# Side-chain swaps in a nanobody designed against a DUF721 domain-containing protein

Target, a DUF721 domain-containing protein from the Bacteroidota/Chlorobiota group: MPADGPRPLGEVLKEVIDELGVQEEVDEARVVETWASLAGEKINSVTESAWMKGSTLYVKITSAAWRQELHMNRRKWRDRLNGALEAELVDEIVFR

Starting nanobody (VHH): QVQLQESGGGLVQAGGSLRLSCAASGITGSIYRMAWYRQTPGKQRERIAIINSAGSTSYVDSVKGRFTISRDDAKNTMYLQMNSLIPEDTAVYYCNLLAKVRGPIYLFWGRGTQVTVSS

Predicted complex (target, then binder):
Amino acid sequence: MPADGPRPLGEVLKEVIDELGVQEEVDEARVVETWASLAGEKINSVTESAWMKGSTLYVKITSAAWRQELHMNRRKWRDRLNGALEAELVDEIVFR
Amino acid sequence: QVQLQESGGGLVQAGGSLRLSCAASGITGSIYRMAWYRQTPGKQRERIAIINSAGSTSYVDSVKGRFTISRDDAKNTMYLQMNSLIPEDTAVYYCNLLAKVRGPIYLFWGRGTQVTVSS
């Protein structure tokens, strides 16, 4: 049943995770959400979408210049992302 | 192909109201949650409202009681009703989805719609 009145943001987010119901889908959601949080405004403003396939995070970038810059630093971003996740969930990031 | 279309932004006087819409096309699976973010110049994009598939909502303090997020699953559309607007609400507003599309879970960003609140 939906809650009456305002609820903490973390509680609503936890409910979203519980609705996924499968650990793989939970991990995929955590990765894409964590990437959006780490990437910051400039990268998010040129991001159309992000998704996992296997252990690879794909990020669709609308700016060719930003895509090249991100690609050059992709391993640094991967390590930061796994650090924030506190798990080695991502082997590779592909900026498309 | 998934596309997000925000609409409803514009110029409004302080104390006024706007209703933002975000229509998603190309979604073939479940939308797990929808969110509104806003970004003012020089600041990080802030998630201000979120709604999950069960209809549970959450808001940041600065908009509680003034903004209401809702969703219409039949149309894959999310709304943000913004009342009692103040100049500090001036920002680009972005919709954001977490959804399953054929298999992978995707996070999608909209292109944004400008809201300007004049004093």

The site combined a helical surface, where hydrophobic V12, V16, L20 and V32 lay among glutamates, with a strand running from E48 to M52. The nanobody's CDR1 and CDR2 faced the helices, CDR3 reached both helices and strand, and framework residues met target E41, N44 and T47. Residues are numbered sequentially along each chain, not by an antibody scheme. All structures and binding changes were computed, and none was checked by measurement.

## 1. R33→N/F108→Y

The R33→N/F108→Y mutant was predicted to bind far worse than the starting design. Binder R33 in CDR1 had lain against target V16 and formed a salt bridge with E33, while F108 in CDR3 had rested on target S49. Asparagine is shorter than arginine and uncharged, but the mutant could not be placed reliably, and neither swap could be blamed individually.

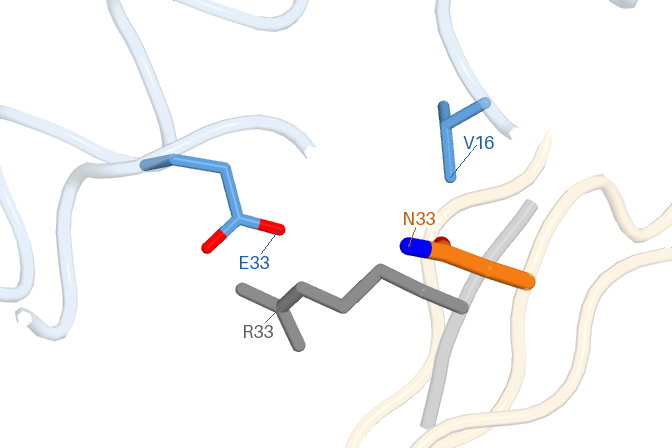
R33→N beside target V16 and E33, with the old side chain gray, the new one orange and target residues blue. These views use one predicted model apiece and draw its polar contacts as dashes; the description keeps to bonds found in a majority of the models.

## 2. I105→M

With I105→M, predicted binding came out much weaker than for the starting design. This CDR3 isoleucine had contacted target L20, E25 and E28, with a hydrogen bond from its backbone to E28. No dependable binding arrangement emerged with methionine. Both side chains are hydrophobic, so isoleucine's compact, branched shape probably mattered.

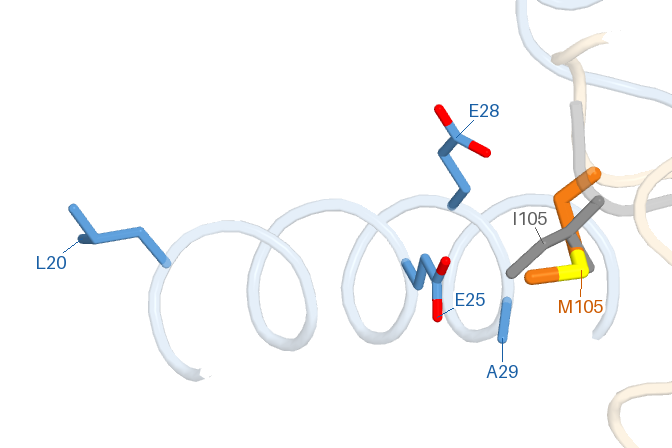
I105→M with target L20, E25, E28 and A29.

## 3. Y32→D

In the Y32→D mutant, the modelled association was weaker than in the starting design. The CDR1 tyrosine had covered target L20, whereas aspartate made no lasting contact. Binder R33 also lost target V16, and I50 lost L9 and V12. A short, negative side chain seemed poorly suited to a hydrophobic patch bordered by glutamates.

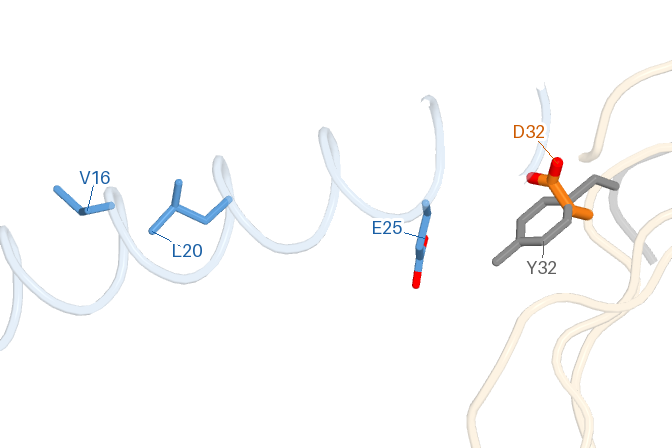
Y32→D with target V16, L20 and E25.

## 4. Y32→H

The expected effect of Y32→H on affinity was strongly detrimental. Histidine offered a smaller, more polar ring to target L20, and the complex could not be modelled with confidence. A ring alone evidently did not replace tyrosine, although the contacts did not explain why histidine fared worse than aspartate.

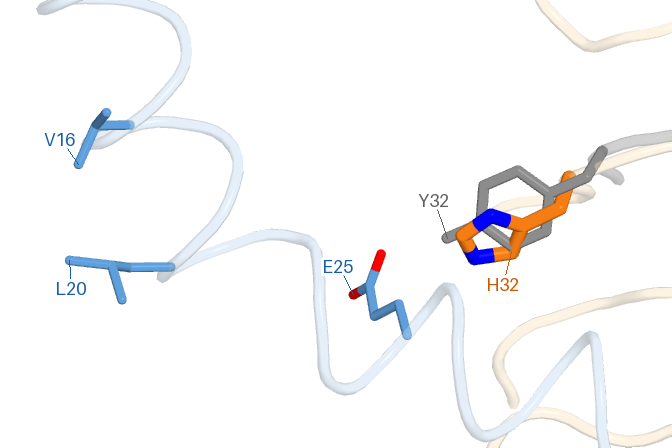
Y32→H with target V16, L20 and E25.

## 5. N52→F/L98→K

Computed against the starting design, N52→F/L98→K was strongly negative for binding. Binder N52 in CDR2 had touched target V12 and hydrogen-bonded to E15, and L98 in CDR3 had only grazed target V16, A29, V32 and E33. The mutant's position was uncertain. Either losing the hydrogen bond or placing a charge in largely hydrophobic surroundings could have been responsible.

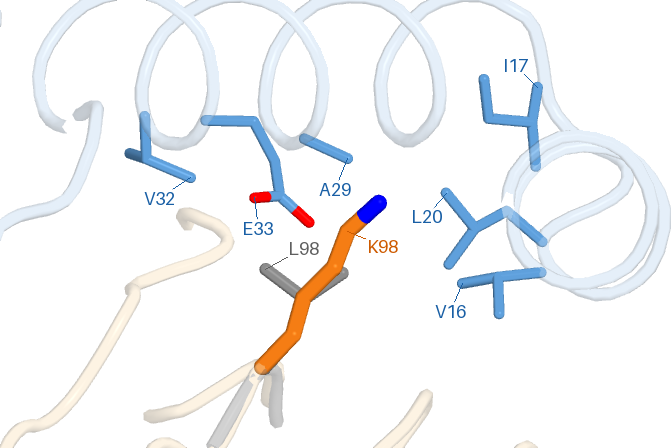
L98→K, laid onto the earlier design's pose, with target V16, A29, V32 and E33.

## 6. N52→K/L107→T

The N52→K/L107→T mutant was predicted to bind far worse than the starting design. Binder L107 in CDR3 had nestled against target V32 and E33 while its backbone paired with that of A50. No reliable complex was obtained. Threonine offers less hydrophobic surface, and lysine may have been too long for asparagine's place beside target E15, but their effects were not separable.

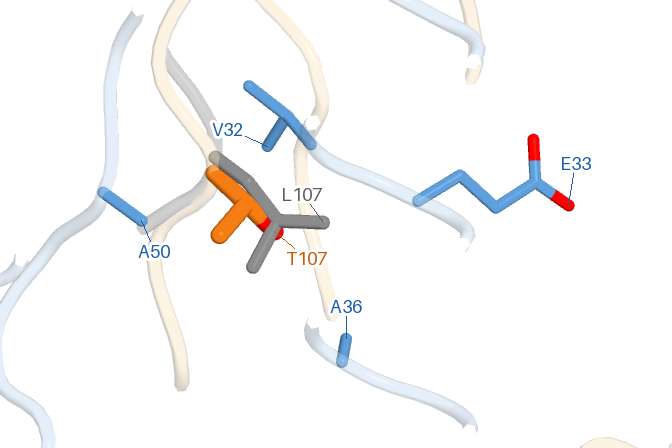
L107→T with target V32, E33, A36 and A50.

## 7. L107→E

With L107→E, modelled binding came out much weaker than for the starting design, and the mutant found no well-defined position. The swap replaced leucine's hydrophobic contact at target V32 with a carboxylate that would probably be partly buried and repelled by target E33.

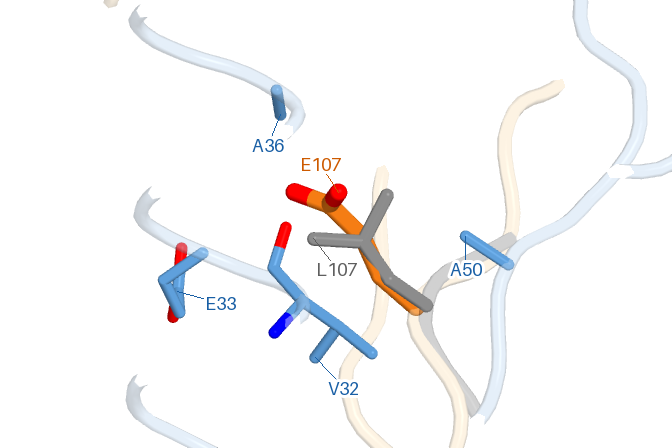
L107→E, laid onto the earlier design's pose, with target V32, E33, A36 and A50.

## 8. L107→F

In the L107→F mutant, the predicted association was much weaker than in the starting design. Phenylalanine preserved hydrophobicity, yet it too gave no trustworthy placement. The space beside target V32 and E33 therefore appeared to select for leucine's size and shape as well as its nonpolar character.

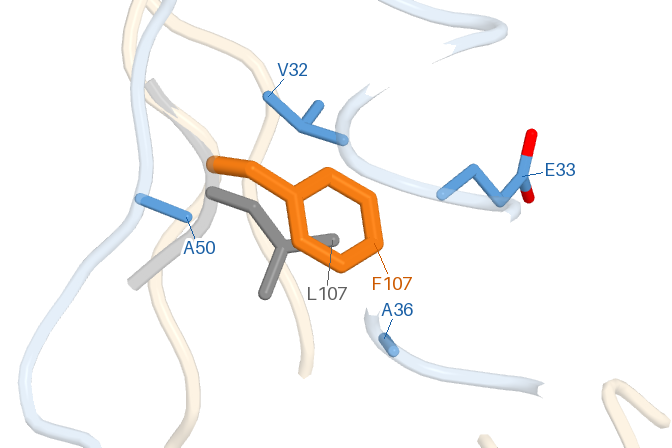
L107→F with target V32, E33, A36 and A50.

## 9. S58→D/Y106→H

The expected effect of S58→D/Y106→H on affinity was beneficial, and both swaps were carried forward. In CDR2, S58 had hydrogen-bonded to the backbone of target R7 and L9 and touched L9 and V12; aspartate kept only the L9 contact. In CDR3, histidine lay against target W51 as tyrosine had. Binder Q44 gained target G40, while S56 lost its hydrogen bond to target R7. These contacts did not readily explain the gain or assign it to either swap.

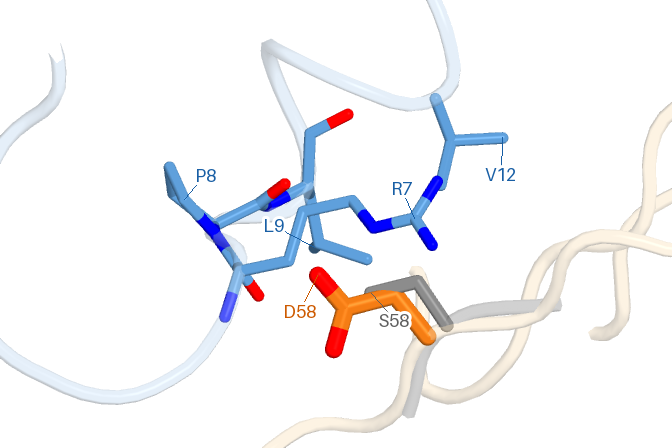
S58→D with target R7, P8, L9 and V12.

## 10. P104→S

Computed against the best design so far, P104→S was positive for binding and was kept. The CDR3 proline had rested on target W51, whereas serine hydrogen-bonded to the backbone of target M52. Binder I105 also regained contact with target E28. A small polar residue probably suited this position because it could engage the strand's backbone.

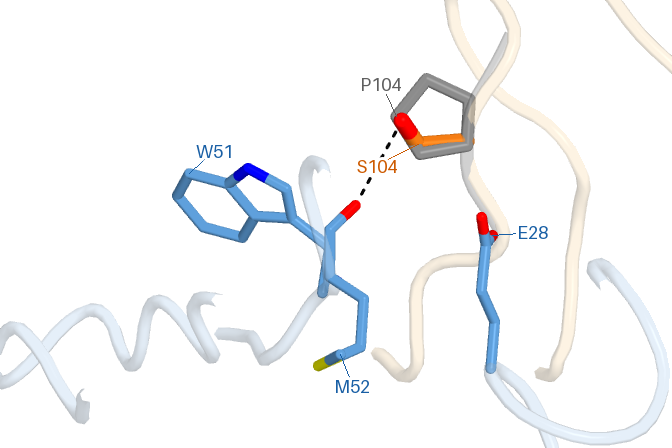
P104→S with target E28, W51 and M52.

## 11. N52→T

The N52→T mutant was predicted to bind about as well as the best design so far, and asparagine was retained. Threonine preserved the hydrogen bond to target E15 and added close contact with V12 and E15. Either small hydrogen-bond donor apparently served here.

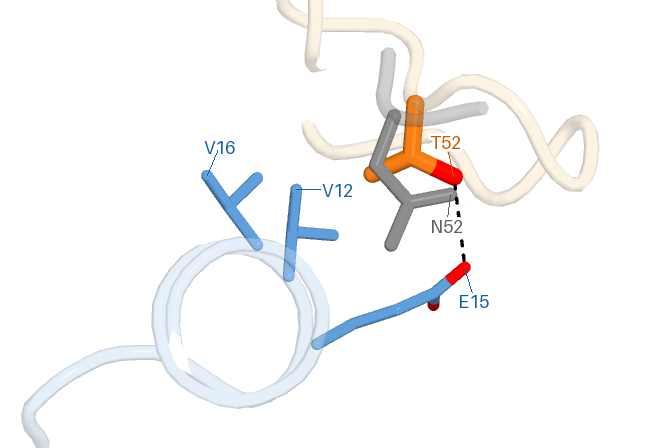
N52→T with target V12, E15 and V16.

## 12. I105→Y/L107→R

With I105→Y/L107→R, predicted binding came out much weaker than for the best design so far. Binder I105 had fitted against target E25, E28 and A29, and L107 against V32 and E33. With bulkier residues at both positions, no credible arrangement emerged, despite arginine's potential attraction to E33. This agreed with the earlier sensitivity of both positions without isolating either swap.

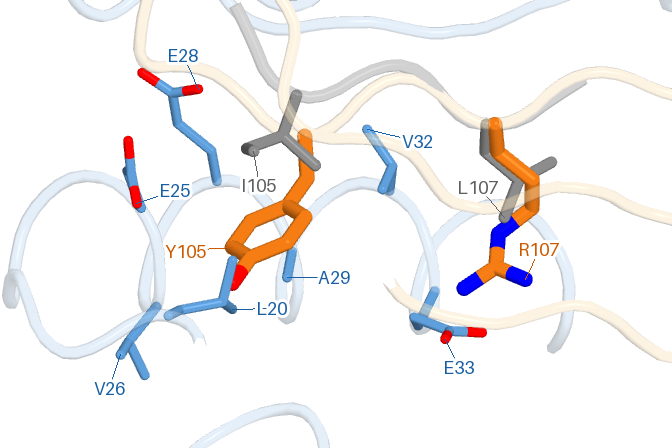
I105→Y/L107→R, laid onto the earlier design's pose, with target L20, E25, E28, A29, V32 and E33.

## 13. F108→S

In the F108→S mutant, the modelled association was weaker than in the best design so far. Phenylalanine had covered target S49, but serine only brushed E48 and S49. The salt bridge from binder R47 to target E33 also disappeared. Serine was probably too small to maintain the packing along the strand.

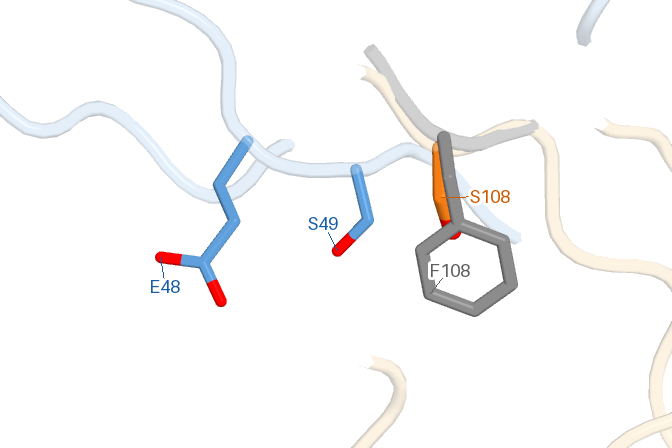
F108→S with target E48 and S49.

## 14. R33→F/Y59→F

The expected effect of R33→F/Y59→F on affinity was detrimental relative to the best design so far. Binder F33 contacted target L13, V16 and E33 but could not replace arginine's salt bridge. In CDR2, F59 lost tyrosine's faint contacts with target P6, R7 and L9. Binder Y32 gained target V16, while Q44 lost G40 and the R45 backbone lost its hydrogen bond to E41. Leaving target E33 without its partner may have contributed, though the swaps were not tested apart.

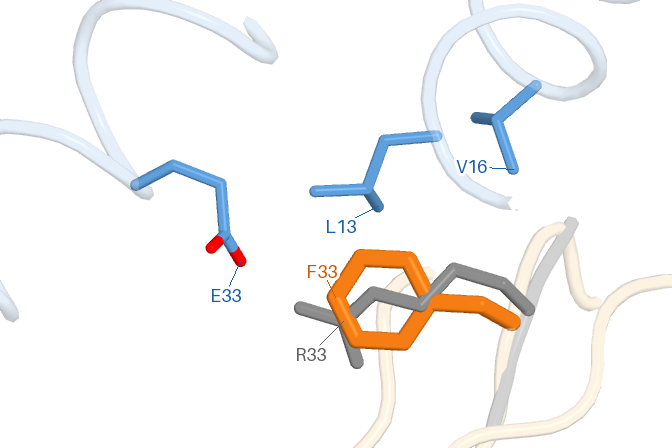
R33→F with target L13, V16 and E33.

## 15. R33→Y

Computed against the best design so far, R33→Y was positive for binding and was carried forward. Tyrosine contacted target L13, V16 and E33 and replaced arginine's salt bridge with a hydrogen bond to E33. Binder N52 gained a hydrogen bond to the target V12 backbone and I105 regained target L20, although R47 lost its salt bridge to E33. Tyrosine probably suited this spot by pairing a ring for the hydrophobic surface with the hydroxyl that phenylalanine lacked.

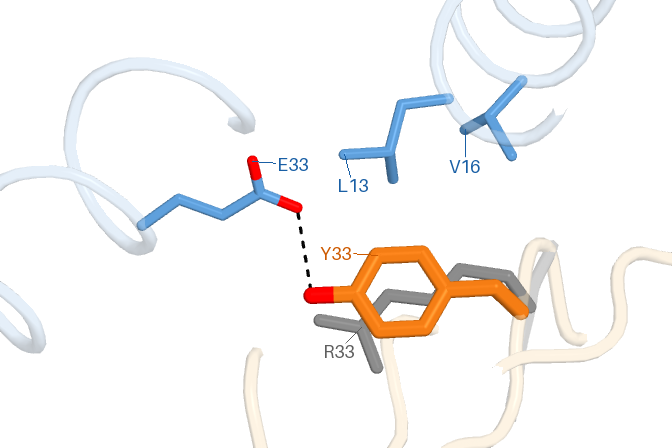
R33→Y with target L13, V16 and E33.

## 16. Y32→F/S53→I

The Y32→F/S53→I mutant was predicted to bind worse than the best design so far. Binder F32 kept tyrosine's contacts with target E19 and L20 but lost V16. In CDR2, isoleucine traded serine's hydrogen bond to target E19 for packing against V16 and E19. Binder Y33 lost target L13, and Q44 lost G40 and its hydrogen bond to the E41 backbone. New framework contacts with target G5, R7 and E41 apparently did not compensate. Each swap removed a hydroxyl near E19, and either could have mattered.

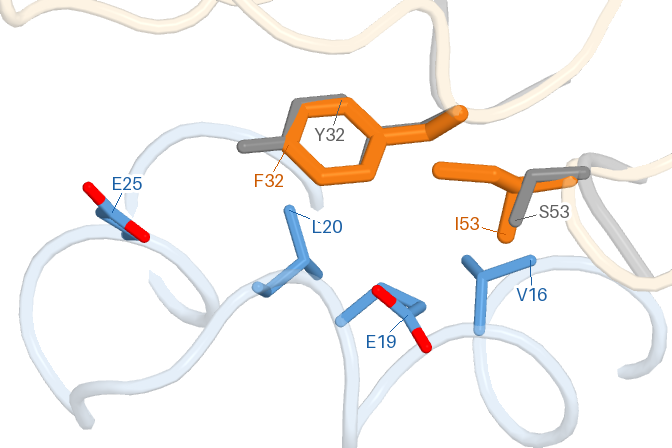
Y32→F/S53→I with target V16, E19, L20 and E25.

## 17. G55→E/D58→S

With G55→E/D58→S, predicted binding came out weaker than for the best design so far. CDR2 position 55 made no persistent contact as either residue. Binder D58 had by now only skimmed target R7 and V12, and serine restored the hydrogen bonds to the R7 and L9 backbone and the contact with L9. However, binder Q44 lost its hold on target G40 and E41. The local contacts did not explain the decline, which may have reflected either the reversion or the loss of a flexible glycine.

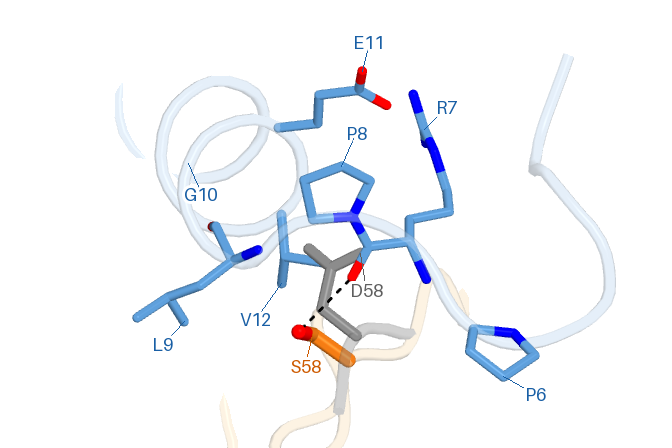
D58→S with target R7, P8, L9 and V12.

## 18. T57→I

In the T57→I mutant, the modelled association was weaker than in the best design so far. The CDR2 threonine had only grazed target V12, and isoleucine made no stable contact. Binder Y33 lost target L13, Q44 lost G40, and N52 lost its hydrogen bond to the V12 backbone. The effect was probably indirect, perhaps a shift in how the nanobody sat.

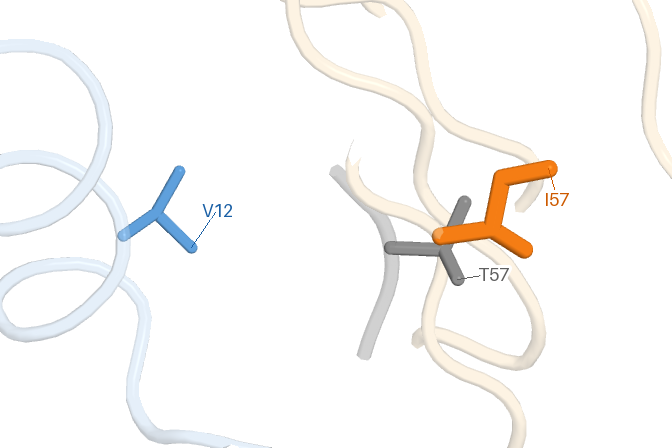
T57→I with target V12.

## The resulting design

The best design overall carried R33→Y/S58→D/P104→S/Y106→H. It was predicted to bind far better than the starting nanobody, with a confidently modelled interface.

Its sequence: QVQLQESGGGLVQAGGSLRLSCAASGITGSIYYMAWYRQTPGKQRERIAIINSAGSTDYVDSVKGRFTISRDDAKNTMYLQMNSLIPEDTAVYYCNLLAKVRGSIHLFWGRGTQVTVSS

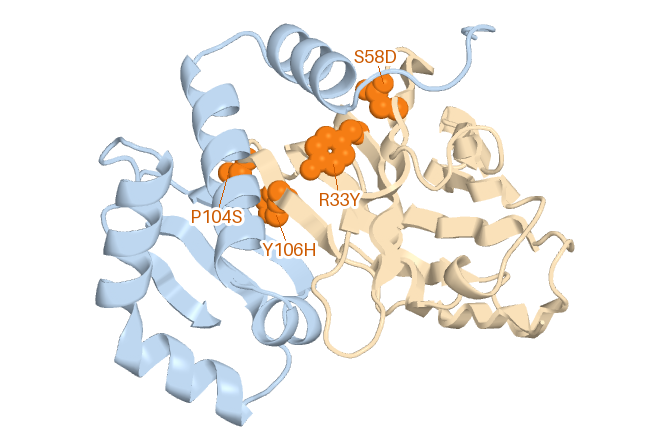
The final complex, with the target pale blue, the binder pale orange and side chains that differ from the start as orange spheres.

## What the predictions favored

On the helices, the predictions favored binder tyrosines at 32 and 33, covering target L13, V16 and L20, with Y33 also hydrogen-bonding to E33. Small polar CDR2 residues served the neighboring glutamates: asparagine or threonine at 52 for target E15, and serines at 53 and 56 for E19 and E15. Binder K100, never varied, paired with target E25.

In CDR3, they favored isoleucine at 105 and leucine at 107, fitted against target L20, A29 and V32. Along the target strand, they favored serine at 104 for the M52 backbone, a ring at 106 against W51, and phenylalanine at 108 over S49. The backbones of binder L107 and W109 paired with target A50 and E48, and framework Q39, Q44 and R45 held the region around target E41. Aspartate at 58 and histidine at 106 were supported only as a pair.

The clearest changes to avoid were replacements of binder I105 or L107, even hydrophobic ones, along with aspartate or histidine at 32 and serine at 108. Marginal contact did not make a position free to change, as T57 showed. Despite the site's many glutamates, the predictions favored closely fitting nonpolar surfaces and well-placed hydrogen bonds, and gave no support to simply adding positive charge.